# Nanobody replacements against a Brassicaceae NYN domain-containing protein

The binding site on this target poses a mixed chemical problem. Its helices present greasy side chains (Leu86, Ile90, Val116, Leu119, Leu120) interspersed with acids (Glu87, Asp112, Glu115) and lysines (Lys84, Lys123, Lys124). A binder must cover the greasy patches without burying a charge unpaired or bringing like charges together.

The target is an NYN domain-containing protein from Brassicaceae, and the binder is a nanobody. Residues are numbered sequentially along each chain shown, not by an antibody scheme.

Target sequence: MSAFPGDYAAAETGIFWDIEDCKIDVDLNASQVLQNIKLTISRAGHHGTVSIRAYGDMTGHEFPSEGIKLNHFPAGERYARHSKMLEDIIAWSAEHPQPSNLMLIMKDTSPDFIEVVQLLKSKKNYMFHIVQPGSGFGRA

Starting binder sequence: EVQLVESGGGVVQPGGSLRLSCVASRIIVSDSIMAWYRQTPGNQRDWLATILPSGSTMYADSVKGRFTVSRDNAKNTVYLQMNSLRPEDTALYYCRDLLPGYWGQGTLVTVSS

All structures and outcomes here are computed, not measured: each effect came from comparing a structure prediction model's scores for the interface. Each candidate was built on the template, meaning the best design so far.

In the starting model, binder Leu52, Pro53 and Ser54 lay along the target's Asp112 to Leu119 stretch, Met58 sat on Leu86 and Ile90, and Leu99 reached Leu119, Leu120 and the two lysines beyond.

## 1. P53Q

For the P53Q candidate, the predicted binding affinity declined sharply, and the template stayed as it was. Pro53, in CDR2, had packed against the target's Leu119. With Gln53 the model no longer settled on a reliable arrangement. A likely reason is that a polar side chain is a poor partner for a leucine.

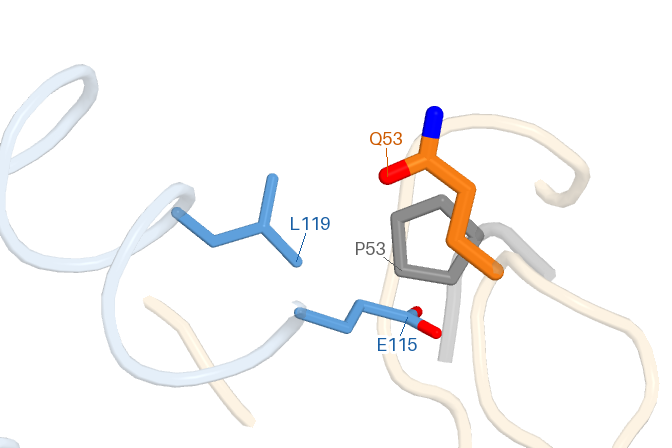
Close-up of P53Q, with the old side chain in gray, the new one in orange and target residues Glu115 and Leu119 in blue. The close-ups each come from a single predicted structure, whose polar contacts are dashed; the text goes by what most predictions agree on, which may be fewer bonds.

## 2. D31Y + P53N

Predicted binding affinity following D31Y + P53N turned out far lower, so neither replacement was kept. In the template, the backbone of Asp31 (CDR1) hydrogen-bonded to the target's Lys123, and Pro53 covered Leu119. No dependable pose emerged for the pair. Asn53, like Gln53 before it, put a polar group where a greasy one had been, which may have contributed, but the share owed to Tyr31 is unknown.

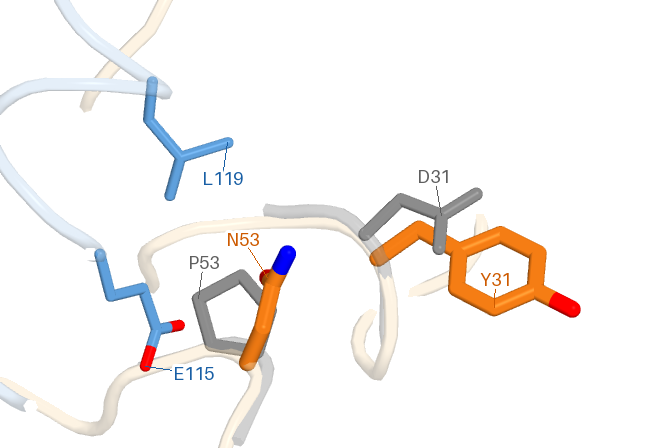
Close-up of P53N and D31Y, with target residues Glu115 and Leu119.

## 3. M58R + L99F

The M58R + L99F candidate was set against the template, and its predicted binding was found to be superior; both replacements were carried forward. Met58 (CDR2) had rested on the target's Leu86 and Ile90. Arg58 instead lay against Tyr79 and Ser83, hydrogen-bonded to Ser83 and Ser110, and formed a salt bridge with Asp112. In CDR3, Phe99 kept Leu120, Lys123 and Lys124, left Leu119, and added Ser93, Ala94 and Tyr126.

The binder also shifted, losing the Asp31 backbone bond and Arg96's contacts with Ala94 and Glu95. The new charge pairing with Asp112 plausibly helped, but the two replacements were not separated.

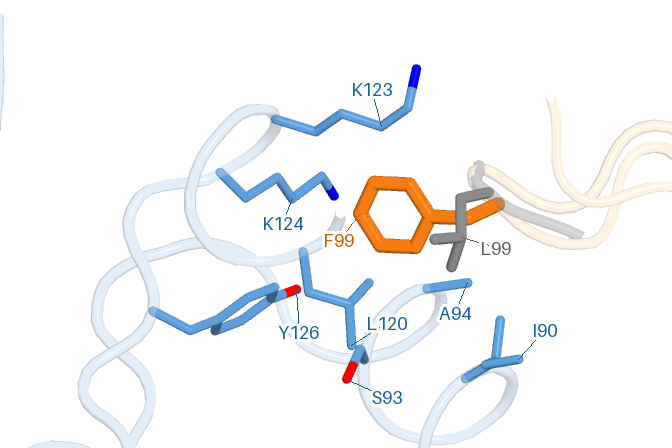
Close-up of L99F, the old binder laid onto the new pose, with target residues Ile90, Ser93, Ala94, Leu120, Lys123, Lys124 and Tyr126.

## 4. L52Y

Consider L52Y, which was predicted to worsen binding severely; the template kept Leu52. That CDR2 leucine packed against the target's Asp112, Glu115 and Val116. With tyrosine the model found no trustworthy placement. The larger ring may simply have been too big for the space leucine filled.

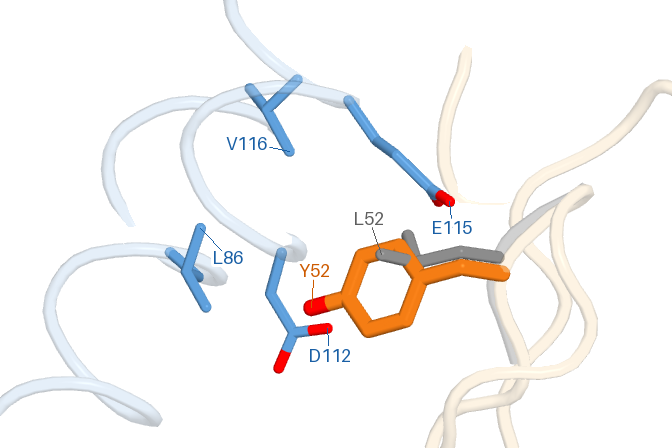
Close-up of L52Y, with target residues Leu86, Asp112, Glu115 and Val116.

## 5. L52I + P100T

With L52I + P100T, this binder was predicted to grip the target worse, and the template was retained. Ile52 kept all three of leucine's neighbors, Asp112, Glu115 and Val116. Pro100, in CDR3, had only grazed Ala94, and Thr100 had no lasting contact. Arg96 even regained its salt bridge with the target's Glu95, while Phe99 exchanged Ser93 and Ala94 for Leu119. The contacts do not explain the decline.

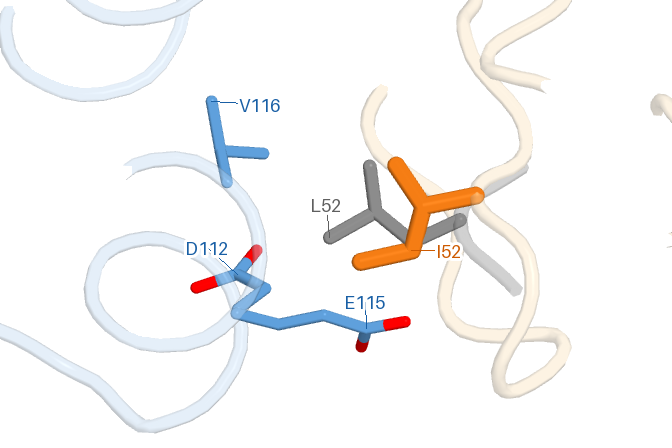
Close-up of L52I, with target residues Asp112, Glu115 and Val116.

## 6. T57W + R58Q

Against the target, the T57W + R58Q form was predicted to perform far worse than the template, which therefore kept Thr57 and Arg58. Arg58 had held Tyr79, Ser83, Ser110 and Asp112; Gln58 made only glancing contact with Ser83, Leu86, Glu87 and Ile90. Trp57 found no stable partner, much as Thr57 had merely brushed Tyr79. The loss of firm contact at position 58 is a plausible cause, though Trp57 may share the blame.

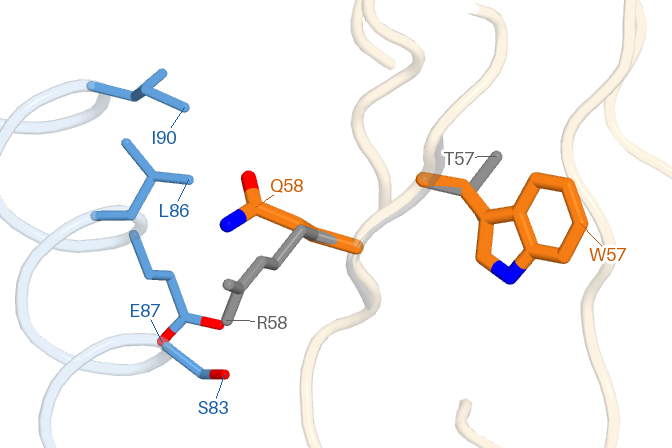
Close-up of R58Q and T57W, the old binder laid onto the new pose, with target residues Ser83, Leu86, Glu87 and Ile90.

## 7. S56N + L98V

For the S56N + L98V candidate, the predicted binding affinity held steady, and the template was not changed. Ser56 (CDR2) had touched the target's Asp112 lightly; Asn56 touched Pro111, Asp112 and Glu115 just as lightly. Val98 (CDR3) still packed on Ile90, as Leu98 had. Both replacements preserved the general character of the side chain, which probably explains the small effect.

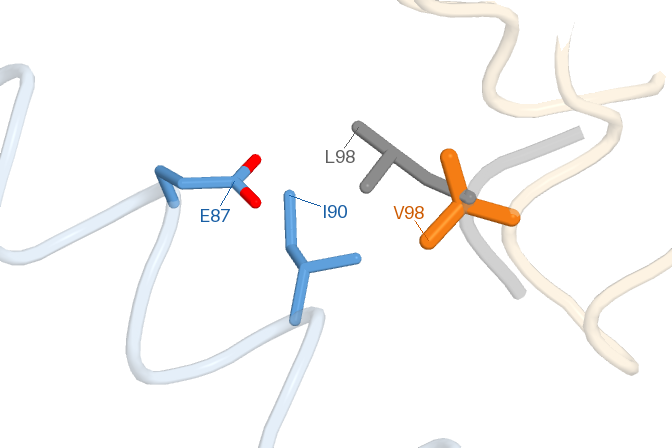
Close-up of L98V, with target residues Glu87 and Ile90.

## 8. L52A + S56Y

Predicted binding affinity following L52A + S56Y turned out far lower, and the template kept both original residues. Leu52 had covered Asp112, Glu115 and Val116, while Ser56 made its slight contact with Asp112. The model gave no reliable pose for the pair. Alanine is probably too small to replace leucine's packing, but the bulk of Tyr56 could equally have done harm.

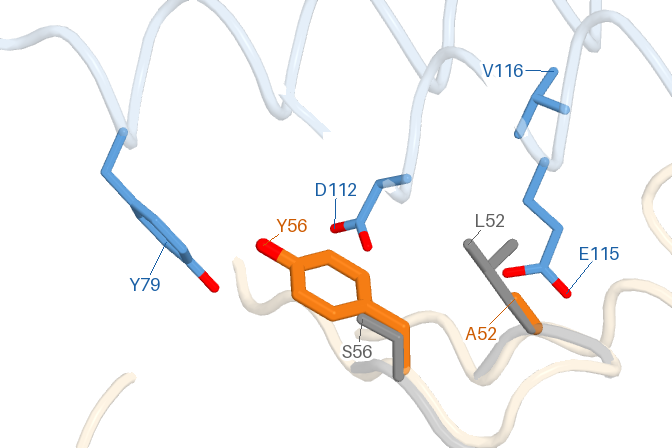
Close-up of L52A and S56Y, the variant laid onto the earlier design's pose, with target residues Tyr79, Asp112, Glu115 and Val116.

## 9. I33L + R58W

The I33L + R58W candidate was set against the template, and its predicted binding was found to be inferior; neither replacement was kept. Ile33 (CDR1) had packed on the target's Ile90 and Leu119, but Leu33 kept only Leu119. Trp58 packed on Ser83, Leu86 and Asp112 and hydrogen-bonded to Asp112, giving up arginine's salt bridge. Contacts from Tyr59 and Lys64 to Tyr79 also disappeared. The pair alone cannot show which replacement was responsible.

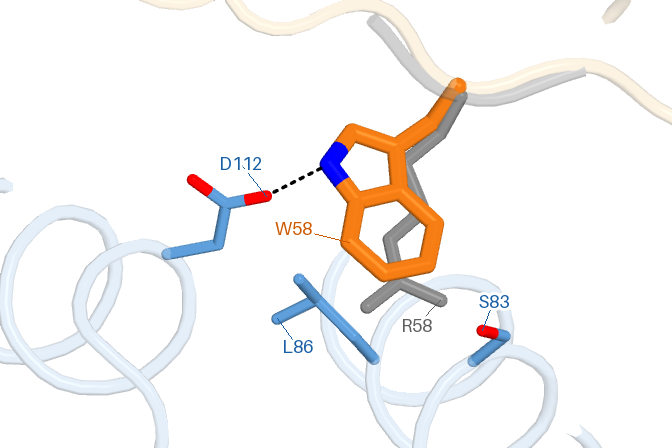
Close-up of R58W, the old binder laid onto the new pose, with target residues Ser83, Leu86 and Asp112.

## 10. L52F + Y59D

Consider L52F + Y59D, which was predicted to worsen binding severely, leaving the template intact. Leu52 had its usual packing on Asp112, Glu115 and Val116, and the backbone of Tyr59 (CDR2) hydrogen-bonded to the target's Tyr79. The model could not place the double variant with confidence. Phe52, like Tyr52, may have been too large, but Asp59 was changed at the same time.

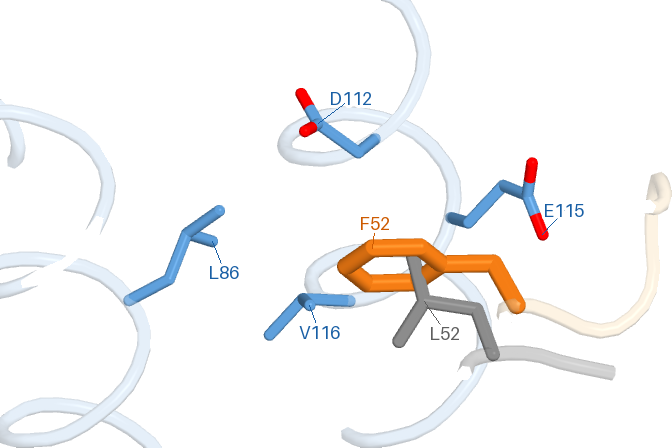
Close-up of L52F, with target residues Leu86, Asp112, Glu115 and Val116.

## 11. I33L

With I33L, this binder was predicted to grip the target far worse, so Ile33 stayed in the template. Yet Leu33 kept Ile90 and Leu119 and added Val116. Elsewhere Leu52 lost Val116 and Phe99 lost Ala94. These modest changes do not account for so large a drop. The earlier pair with Trp58 had fallen less, so tryptophan cannot be assumed to have caused that decline.

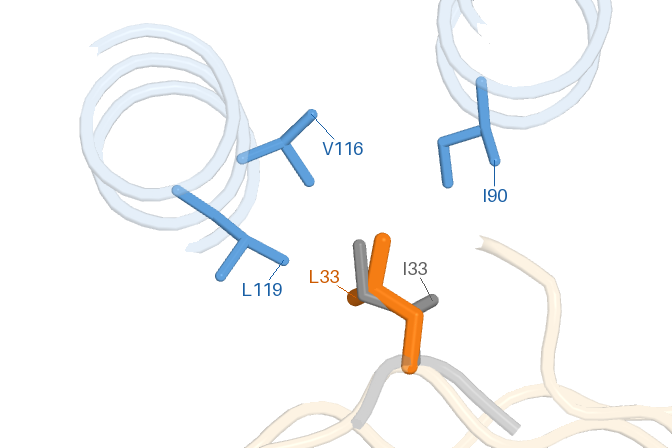
Close-up of I33L, with target residues Ile90, Val116 and Leu119.

## 12. P100I

Against the target, the P100I form was predicted to perform on a par with the template, which kept its proline. Pro100 had barely met Ala94, and Ile100 had no steady contact at all. Phe99 moved from Ser93, Ala94 and Leu120 toward Leu119. A residue that contributes so little contact probably has little to lose.

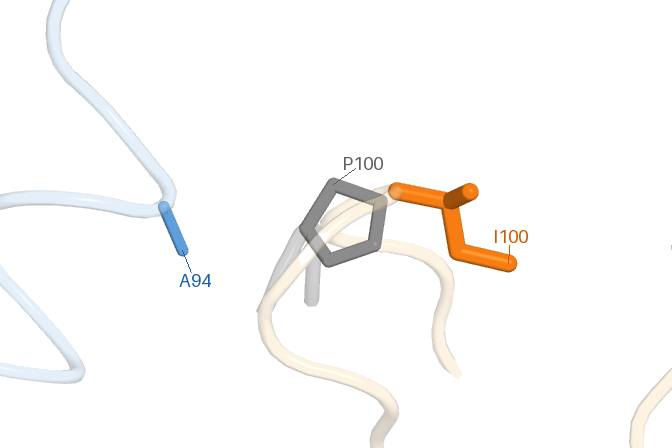
Close-up of P100I, with target residue Ala94.

## 13. T50A + S54D

For the T50A + S54D candidate, the predicted binding affinity declined sharply, and the template was left alone. Ser54 (CDR2) had hydrogen-bonded to the target's Glu115 through both backbone and side chain, while Thr50 had no steady contact. No credible pose was found for the pair. Asp54 would bring a negative charge toward Glu115, and repulsion is a reasonable suspect, although Ala50 was not tested separately.

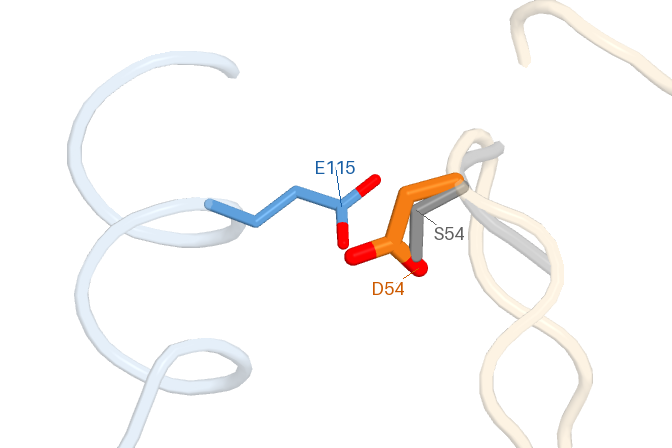
Close-up of S54D, the variant laid onto the earlier design's pose, with target residue Glu115.

## 14. L52K + L98M

Predicted binding affinity following L52K + L98M turned out far lower, and the template kept both leucines. The binder was modelled in a different place. Lys52 formed a salt bridge with the target's Asp7 and hydrogen bonds with Asp7, Gly45 and His46, while Met98 packed on Arg43 and Ala44. The original contacts to Asp112, Glu115, Val116 and Ile90 were gone. Lysine's charge may suit Leu52's greasy surroundings poorly, but the pair does not isolate it.

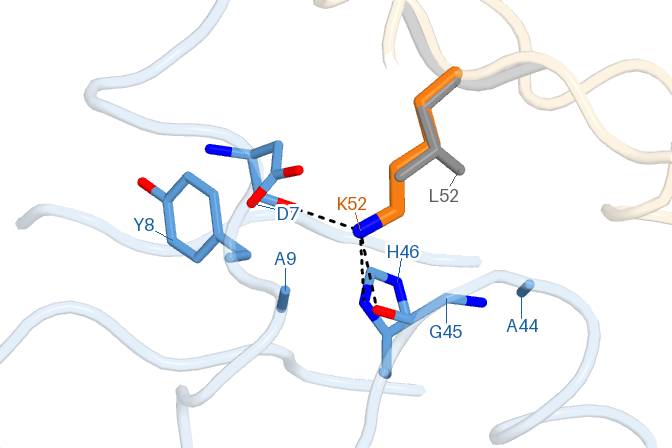
Close-up of L52K, the old binder laid onto the new pose, with target residues Asp7, Tyr8, Ala9, Ala44, Gly45 and His46.

## 15. R58F

The R58F candidate was set against the template, and its predicted binding was found to be superior; Phe58 was carried forward. Arginine's hydrogen bonds to Ser83 and Ser110 and its salt bridge with Asp112 were given up. Phe58 packed instead on the target's Ser83, Leu86 and Glu87. The likely gain is greasy contact with Leu86, without the need to keep a charge paired.

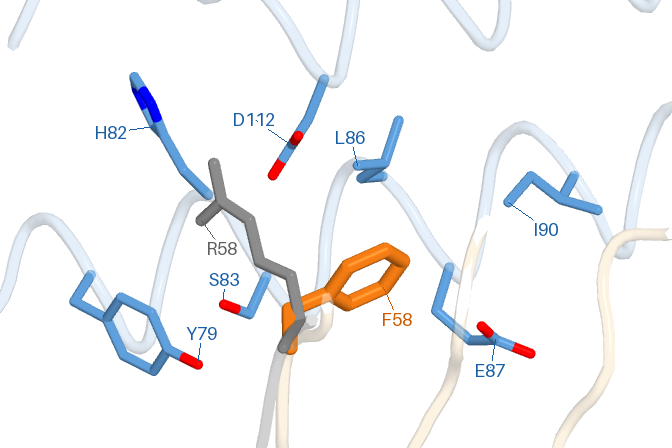
Close-up of R58F, with target residues Tyr79, His82, Ser83, Leu86, Glu87, Ile90 and Asp112.

## 16. L98V + F99M

Consider L98V + F99M, which was predicted to improve binding; both replacements entered the template. Val98 kept its packing on the target's Ile90. Met99 gave up Ser93 and Ala94 but covered Leu119, Leu120, Lys123 and Lys124, and the Asp31 backbone bond to Lys123 returned. Methionine's flexible, greasy chain may suit this mixed surface, though the pair leaves the credit undivided.

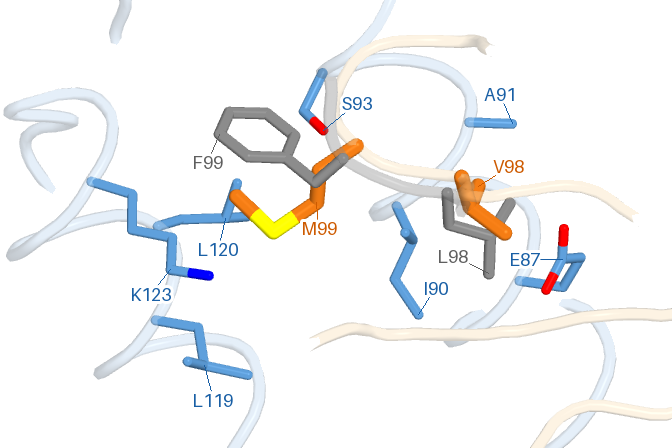
Close-up of F99M and L98V, with target residues Glu87, Ile90, Ala91, Ser93, Leu119, Leu120 and Lys123.

## 17. F58D + Y59D

With F58D + Y59D, this binder was predicted to grip the target far worse, and the template kept both aromatics. Phe58 had packed on Ser83, Leu86 and Glu87, and Tyr59's backbone had bonded to Tyr79. The model offered no dependable pose. Asp58 would replace greasy contact with a negative charge near Glu87, a probable handicap, but Asp59 was introduced alongside it.

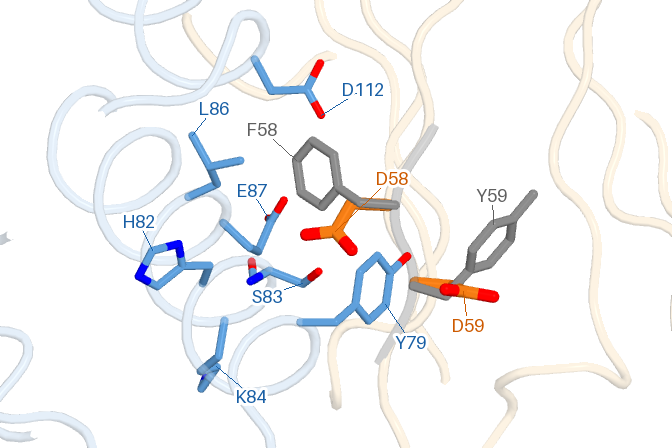
Close-up of F58D and Y59D, the variant laid onto the earlier design's pose, with target residues Tyr79, His82, Ser83, Lys84, Leu86, Glu87 and Asp112.

## The best design

The best design was the template from candidate 16, which differed from the start by M58F, L98V and L99M. It was predicted to bind far better than the starting design, in a confidently modelled pose.

Final binder sequence: EVQLVESGGGVVQPGGSLRLSCVASRIIVSDSIMAWYRQTPGNQRDWLATILPSGSTFYADSVKGRFTVSRDNAKNTVYLQMNSLRPEDTALYYCRDVMPGYWGQGTLVTVSS

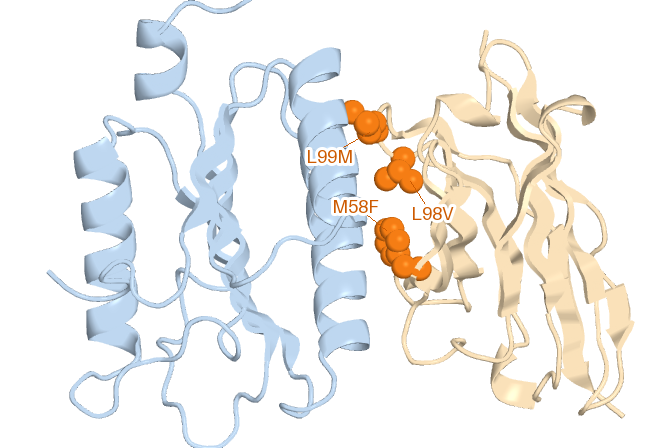
The whole final complex, with the target in pale blue, the binder in pale orange and the side chains that differ from the start as orange spheres.

## What this target wants from a binder

The predictions favored a greasy CDR2 core. Leu52, against Asp112, Glu115 and Val116, had no successful substitute: tyrosine failed alone, and isoleucine, alanine, phenylalanine and lysine failed in pairs. Pro53 was best kept over Leu119, since glutamine failed alone and asparagine failed in a pair. Ile33 also appeared sensitive to shape, as even leucine was costly.

Position 58 favored phenylalanine over arginine, in a direct comparison, for packing near Leu86. Glutamine, tryptophan and aspartate there all came in losing pairs, so the verdict on each is less certain. In CDR3, valine at 98 for Ile90 and methionine at 99 for Leu119, Leu120 and the lysines were favored together. Position 100 mattered little when proline became isoleucine.

Small polar Ser54 suited Glu115, and Tyr59's backbone bond to Tyr79 looked worth preserving. Added acids were best avoided near Glu87 and Glu115: every candidate with a new aspartate fared far worse, though always alongside another replacement. In the final model, binder Asp61 still sat close to the target's Glu77, a like-charge pairing that no candidate addressed.